The site considered here, on an acylphosphatase from Cyanophyceae, is chemically mixed. A glycine-rich loop presents backbone groups and small aliphatic side chains, while the neighbouring surface carries aromatic and charged residues. A helical minibinder must cover all of this and compensate for the water it displaces.

The target sequence is: MEQIRAVVHGVVQGVGFRYHTRHTAQQLGVKGFVRNQPDGTVEIVAVGTSDQLNSLLDWANQGPVSAQVTKVEVDPHTGSAHFDDFTIER

The starting binder, of 79 residues, is: MSLREEFERELREDPRFFLEHLLDQIEDYILIRAYILAGRSAGAPDPDTRRRLANARRAAARAFERIDAMLQVLKRALQ

Modelled complex:
Amino acid sequence: MEQIRAVVHGVVQGVGFRYHTRHTAQQLGVKGFVRNQPDGTVEIVAVGTSDQLNSLLDWANQGPVSAQVTKVEVDPHTGSAHFDDFTIER
Amino acid sequence: MSLREEFERELREDPRFFLEHLLDQIEDYILIRAYILAGRSAGAPDPDTRRRLANARRAAARAFERIDAMLQVLKRALQ
Repeated sequence: MEQIRAVVHGVVQGVGFRYHTRHTAQQLGVKGFVRNQPDGTVEIVAVGTSDQLNSLLDWANQGPVSAQVTKVEVDPHTGSAHFDDFTIER
Repeated sequence: MSLREEFERELREDPRFFLEHLLDQIEDYILIRAYILAGRSAGAPDPDTRRRLANARRAAARAFERIDAMLQVLKRALQ
């Protein structure tokens, strides 16, 4: 299991990004959370296998239809958090 | 693909998913609006605060457009 933190830039808030991220993560078996940040970005913290995380990141680089993703910054190691589910944080 | 087409497909393929999506967008809109209102009440904003409020206003507008589109799709489906 690996843990990443990703910050998604672009037109990514108010476009269903967080909801679709949770849906995709749950389909993949990825745990963690997604939230809007005050600077207009979306933060994803995700725990899973390398294949699961790569699939989630491939999706995040495209985003839902209404989003316009310009950049995804990834930090490959963020700590040792344990998550039971994938949630939308407020 | 248009918002209408996107949401028509969502409703057709998984109505529970559509309803959860709609409820999430409504909650998101409410929280964004609360943030905007708190920023107006905080007094004279610095440049970073002005940028965050502008981003929030744009995000609120997008969320509202999506909620409206989802409600129109639902209304048509119930007729």

All structures and outcomes below are computed predictions rather than measurements. Each mutant is made from, and compared with, the best design so far, called the template. Residues belong to the binder unless assigned to the target. At the outset, binder helix 2 lies against the target's Arg18, Tyr19 and Arg90, and helix 3 follows the target loops around Gly14 and Asp39.

## Mutant 1: Arg52Lys

Arg52Lys leaves predicted binding about unchanged, and the template stays. Arginine at this helix 3 position rests against the target's Pro38, as does lysine. Both have a long aliphatic stem, which seems sufficient for this contact.

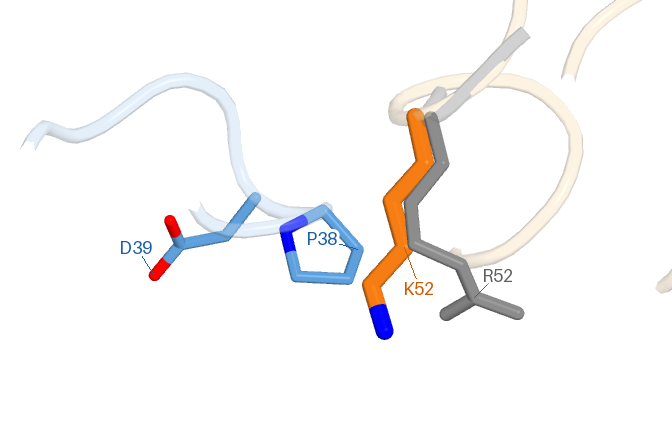
Arg52Lys beside target Pro38 and Asp39, with the old side chain in gray, the new in orange and target residues in blue. The close-ups each come from a single predicted structure, whose polar contacts are dashed; the text follows the consensus of the predictions, so the two can differ.

## Mutant 2: Gln25Asn and Arg66Ala

Predicted affinity decreases with Gln25Asn and Arg66Ala together. Gln25, in helix 2, hydrogen-bonds to the backbone of the target's Gly16. Arg66, in helix 3, packs against the target's Val15 and hydrogen-bonds to both that residue's backbone and target Ser66. Shorter side chains may fail to reach these partners, but the mutant has no reliable pose, and the two effects cannot be separated.

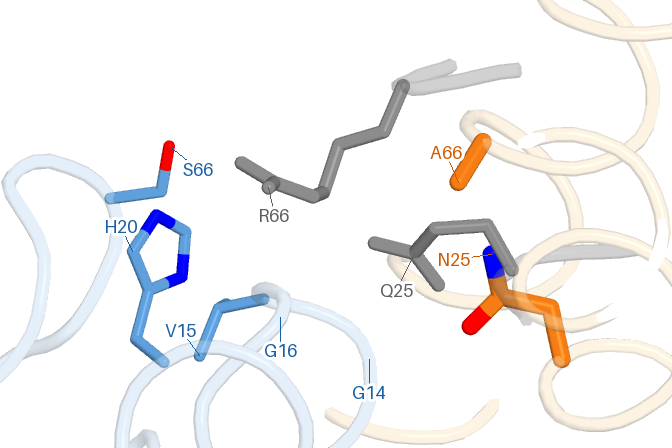
Gln25Asn and Arg66Ala with target Gly14, Val15, Gly16, His20 and Ser66.

## Mutant 3: Glu10Lys

The Glu10Lys mutant is expected to bind worse than the template. Glu10, in helix 1, only grazes the target's His20, and the mutant cannot be placed with confidence. Reversing the charge near an arginine-bearing surface may be costly, but so slight a contact does not explain the result.

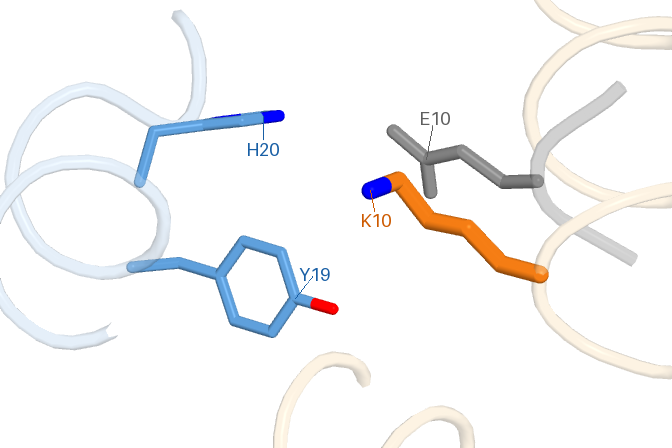
Glu10Lys near target Tyr19 and His20.

## Mutant 4: Phe17Asp

Phe17Asp has essentially no computed effect on binding and is not adopted. The phenyl ring, in helix 2, lies against the target's Tyr19 and His23, whereas aspartate touches Tyr19 and hydrogen-bonds to it. Elsewhere, Glu20 leaves target Tyr19, and Arg52 meets target Asp39 as Asn55 loses its bond there. The new polar contact may offset the lost aromatic surface.

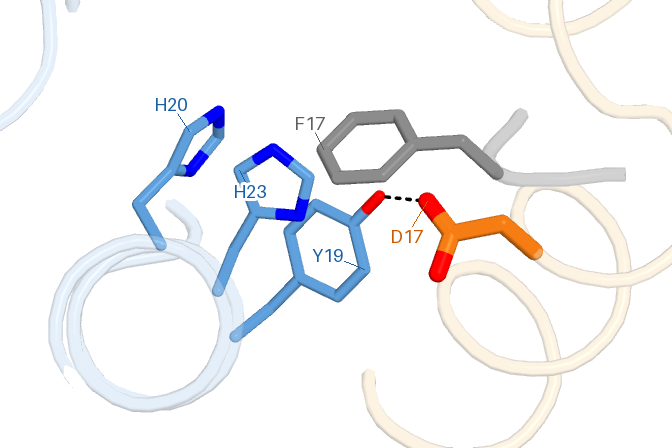
Phe17Asp with target Tyr19, His20 and His23.

## Mutant 5: Gln25Tyr

Gln25Tyr is a predicted regression from the template. The flexible amide that bonds to the backbone of target Gly16 becomes a bulky, rigid phenol, and no dependable pose emerges. Together with the asparagine mutant, this suggests that the loop suits glutamine's particular reach and shape.

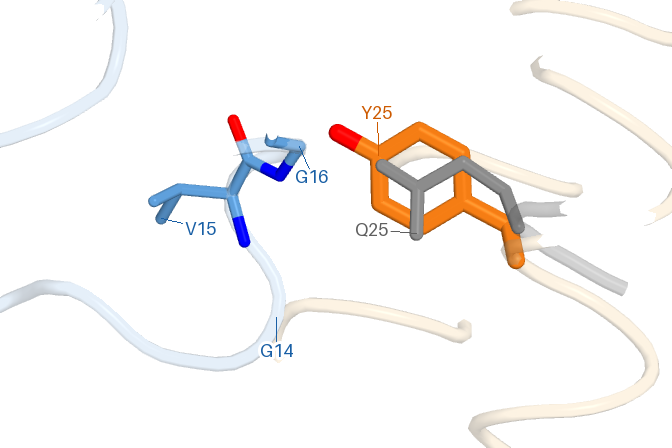
Gln25Tyr beside target Gly14, Val15 and Gly16.

## Mutant 6: Glu20Gln

Modelled affinity is maintained with Glu20Gln, so the template stands. Glutamate and glutamine are nearly the same shape, and both lie against the target's Tyr19 from helix 2. The negative charge appears dispensable here.

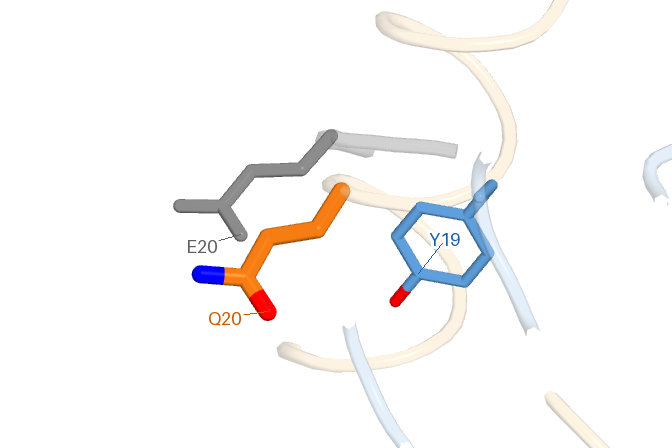
Glu20Gln beside target Tyr19.

## Mutant 7: Phe17Lys

The Phe17Lys mutant is predicted to bind about as well as the template, which is retained. Lysine gives up the ring's contact with target Tyr19, but still touches target His23 and adds a hydrogen bond to it. Glu20 and Asn55 lose the same contacts as with aspartate. Since position 17 accepts an aromatic, an acid and a base, it seems to demand no particular chemistry.

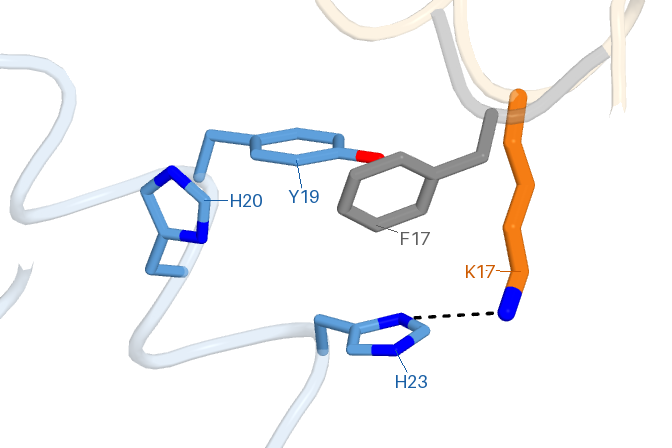
Phe17Lys with target Tyr19, His20 and His23.

## Mutant 8: Arg62Ile

The computed effect of Arg62Ile is favorable, and this mutant becomes the template. Arginine extends from helix 3 across the target's Val11, Gly14 and Val15 and bonds to the backbone of target Gln13. Isoleucine packs only against Val15, but helix 2 now engages the loop: Gln25 and Asp28 hydrogen-bond to the backbone of target Gly14. Some packing by Phe17, Asp28 and Arg52 is lost. A compact hydrophobic side chain plausibly suits the valine while leaving the backbone accessible to other partners.

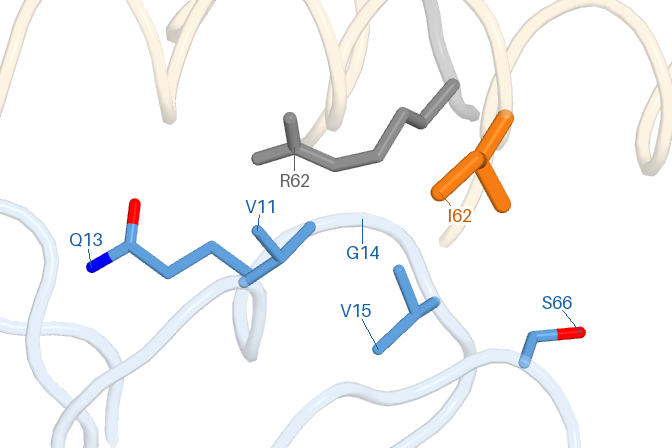
Arg62Ile with target Val11, Gln13, Gly14, Val15 and Ser66.

## Mutant 9: Arg66Lys

Arg66Lys is a large predicted regression. Arg66 packs against the target's Val15 and hydrogen-bonds to the target's Ser66, while the lysine mutant yields no trustworthy pose. Charge alone is evidently insufficient. The reach and planar hydrogen-bonding group of arginine may be what matters, consistent with the earlier mutant carrying alanine here.

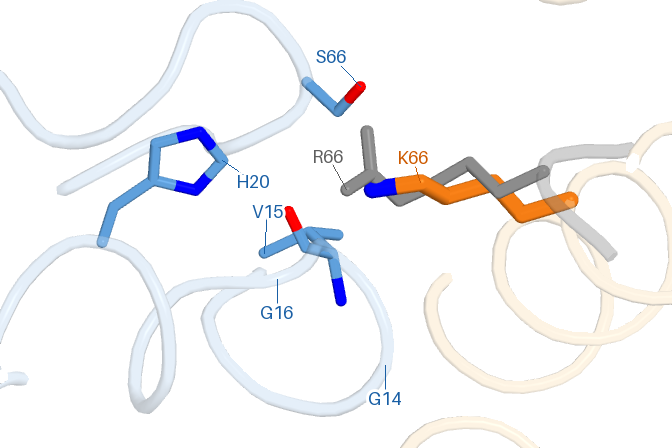
Arg66Lys with target Gly14, Val15, Gly16, His20 and Ser66.

## Mutant 10: Tyr35Phe and Ala69Ile

Predicted affinity increases with Tyr35Phe and Ala69Ile, and both are carried forward. Tyr35, in helix 2, merely brushes the target's Pro38; neither the new phenylalanine nor either residue at position 69, in helix 3, touches the target consistently. Asp24, however, gains a hydrogen bond to target Tyr19. The more hydrophobic pair may adjust the binder's own packing, but direct contacts do not explain the gain, and neither substitution can be credited alone.

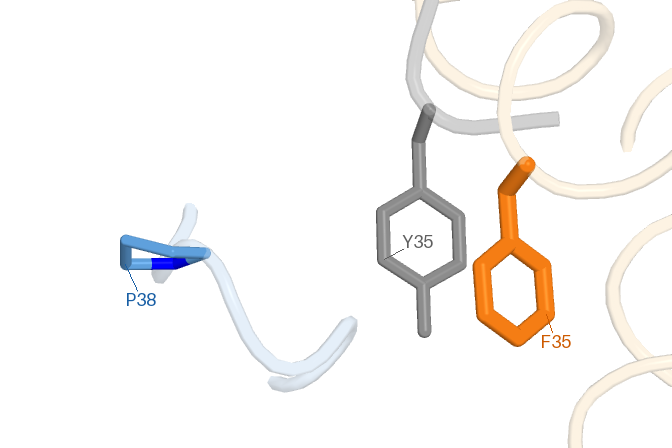
Tyr35Phe near target Pro38.

## Mutant 11: His21Asn and Ala59Ser

The mutant carrying His21Asn and Ala59Ser is expected to bind worse. Asparagine, in helix 2, keeps histidine's contact with the target's Tyr19. Ala59, in helix 3, lightly touches the target loop from Val11 to Val15, whereas serine bonds to the backbone of target Gln13, a residue Ile32 now also contacts. These additions bring no net benefit. Losing the imidazole ring or taking water from the new hydroxyl could each be responsible.

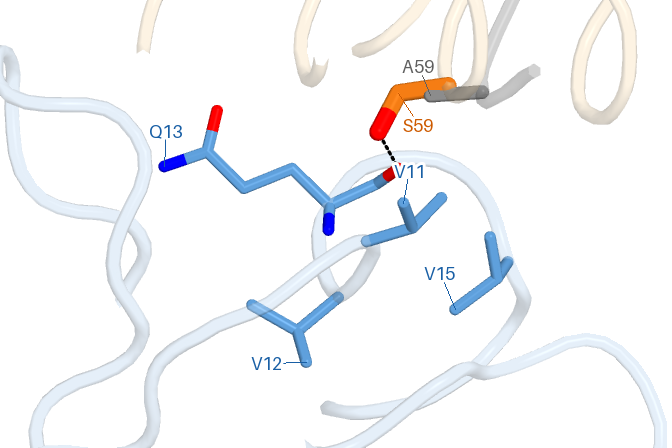
Ala59Ser with target Val11, Val12, Gln13 and Val15.

## Mutant 12: Asn55Asp and Ala59Leu

Asn55Asp with Ala59Leu has a strongly unfavorable computed effect. Asn55, in helix 3, rests on the target's Val11, but aspartate makes no lasting contact. Leucine presses against target Gln13, and the binder shifts. Asp24 trades its bonds to target Tyr19 and Arg90 for a salt bridge to target Arg22, and Gln25 loses target Gly14. New contacts by Glu10 and Phe17 do not compensate. Leucine may be too bulky so near the loop, although the added charge may also contribute.

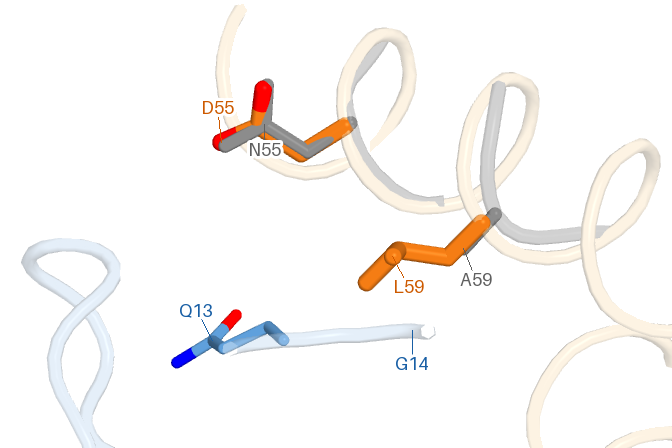
Asn55Asp and Ala59Leu near target Gln13 and Gly14, with the old binder superposed on the new pose.

## Mutant 13: His21Leu

His21Leu is modelled as a step back from the template. Leucine keeps the contact with the target's Tyr19 and also reaches target His20. Glu20 gains a salt bridge to target Arg22 and Arg66 packs against target Ser66, while Asn55 leaves target Val11. As with asparagine, simply touching the tyrosine seems insufficient; histidine's flat, polar ring may fit it better.

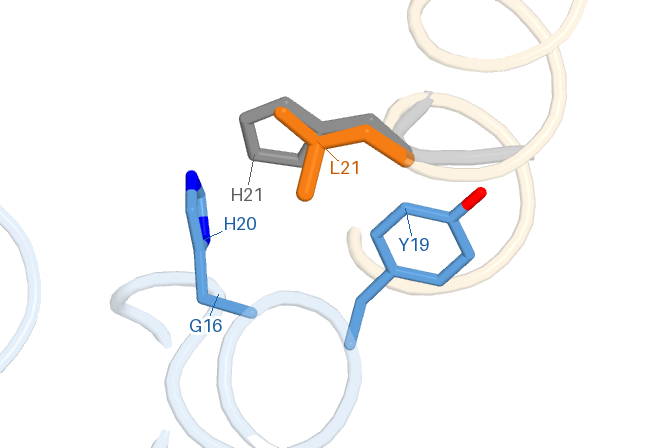
His21Leu with target Gly16, Tyr19 and His20, the old binder being superposed on the new pose.

## Mutant 14: His21Leu and Asn55Arg

Predicted affinity decreases when His21Leu is combined with Asn55Arg. Leucine now touches target His20 instead of Tyr19, and position 55 exchanges target Val11 for a bond to the backbone of target Asp39. Glu6 and Phe17 gain packing, but Asp24 loses its bond to target Tyr19, and Asp28 its packing on target Gly14 and its bond to target Asn36. Because His21Leu is unfavorable alone, arginine need not be the cause, but it provides no rescue.

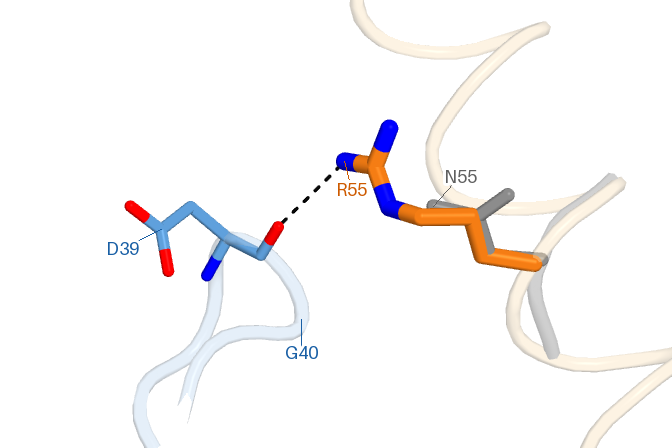
Asn55Arg beside target Asp39 and Gly40, with the old binder superposed on the new pose.

## Mutant 15: Arg58Ile

The Arg58Ile mutant is predicted to bind far better and becomes the template. Both side chains pack against the target's Val11 from helix 3, so the contacts alone do not explain the size of the gain. Isoleucine probably offers the valine a better nonpolar surface, with less flexibility to lose and no charge to desolvate. The substitution echoes Arg62Ile, one helical turn away.

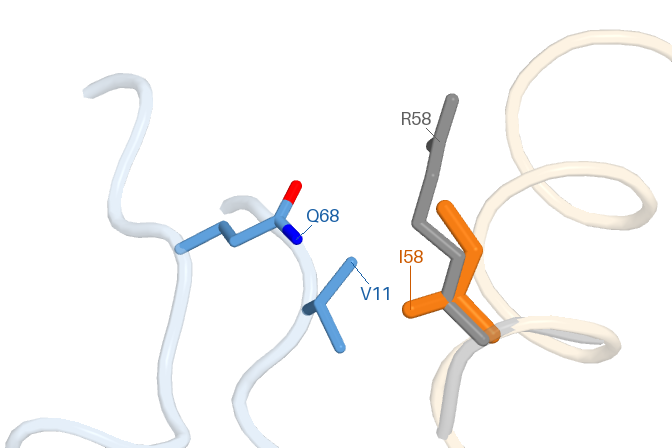
Arg58Ile with target Val11 and Gln68.

## Mutant 16: Glu6Tyr

The computed effect of Glu6Tyr is strongly unfavorable. In this template Glu6, in helix 1, hydrogen-bonds to the target's His20, which tyrosine scarcely reaches. Asp24 also loses its bond to target Tyr19, and Ile62 its packing against target Ser66. The carboxylate may therefore help to seat the whole binder.

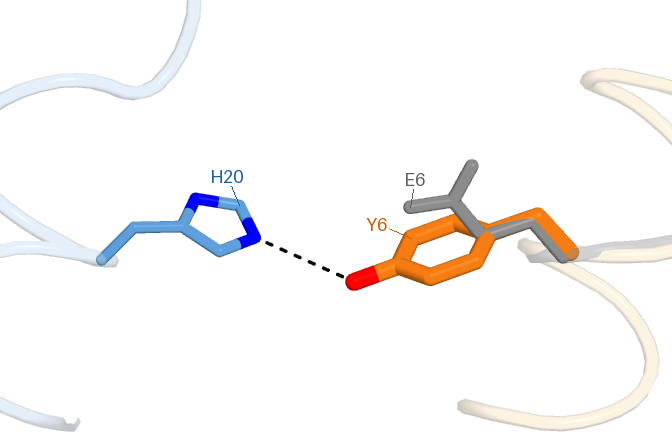
Glu6Tyr near target His20, with the old binder superposed on the new pose.

## Mutant 17: Asp24Leu

Asp24Leu is a large predicted regression. From helix 2, aspartate packs against and hydrogen-bonds to the target's Tyr19 and forms a salt bridge with target Arg90. Leucine, which can make neither polar interaction, contacts target Ile88 instead. Glu20 pairs with target Arg22, and Ile62 leaves target Ser66. Hydrophobic packing appears a poor replacement where the target offers a hydroxyl and a positive charge.

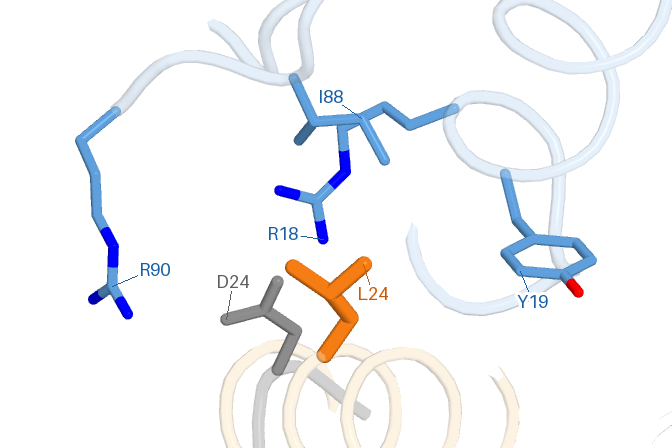
Asp24Leu with target Arg18, Tyr19, Ile88 and Arg90.

## Mutant 18: Arg52Lys

On the present template, Arg52Lys sharply decreases predicted affinity. Arg52 now packs against the target's Asp39 and hydrogen-bonds to its backbone, whereas lysine makes only glancing contact. The same substitution was neutral when this position simply rested on target Pro38. Lysine apparently supplies the stem but not the bonding geometry of arginine, so a tolerance seen in one template need not hold in another.

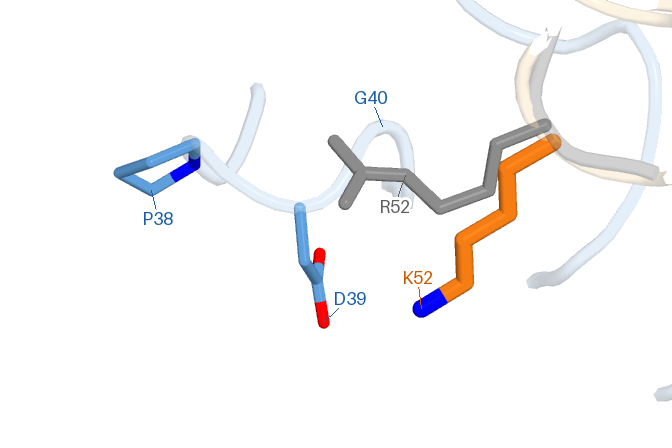
Arg52Lys with target Pro38, Asp39 and Gly40.

## Mutant 19: Glu6Arg

The Glu6Arg mutant is expected to bind far worse. The hydrogen bond to the target's His20 disappears, arginine finds no stable partner, and Ile62 again loses target Ser66. That both tyrosine and arginine lose this bond supports a specific role for the carboxylate.

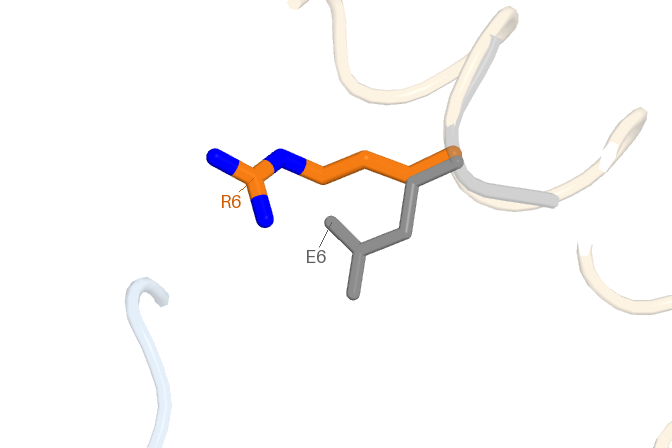
Glu6Arg, with the old binder superposed on the new pose and no target residue close enough to be drawn.

## What the predictions favor

The best design is mutant 15, which carries Tyr35Phe, Arg58Ile, Arg62Ile and Ala69Ile. Its interface is modelled with confidence, and it is predicted to bind far better than the starting design.

Its sequence is: MSLREEFERELREDPRFFLEHLLDQIEDYILIRAFILAGRSAGAPDPDTRRRLANARIAAAIAFERIDIMLQVLKRALQ

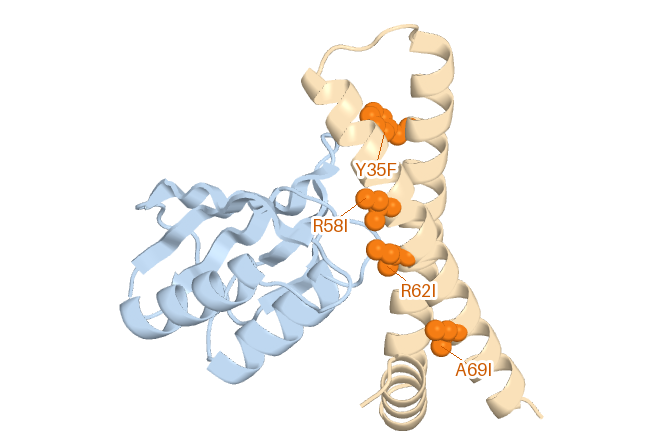
The final complex, with the target in pale blue, the binder in pale orange and side chains that differ from the start as orange spheres.

The predictions favor compact hydrophobic residues opposite the target's valines, with Ile58 on Val11 and Ile62 on Val15. Around these they favor closely matched polar groups: Glu6 for target His20, Asp24 for target Tyr19 and Arg90, and Gln25 for the backbone of target Gly14. Asp28, never substituted, bonds to target Gly14, Arg18 and Asn36. Arginine is preferred at position 52, by target Asp39, and at position 66, by target Val15, and histidine at position 21, against target Tyr19. Phe35 and Ile69 are supported only as a pair.

Positions 17 and 20 appear permissive, although they were varied only in the starting design. The predictions disfavor lysine in place of a hydrogen-bonding arginine, loss of the acids at positions 6, 10 and 24, and bulk at position 25 or, less certainly, position 59. For this target, they favor nonpolar surface where the partner is nonpolar, with the surrounding hydrogen bonds kept intact.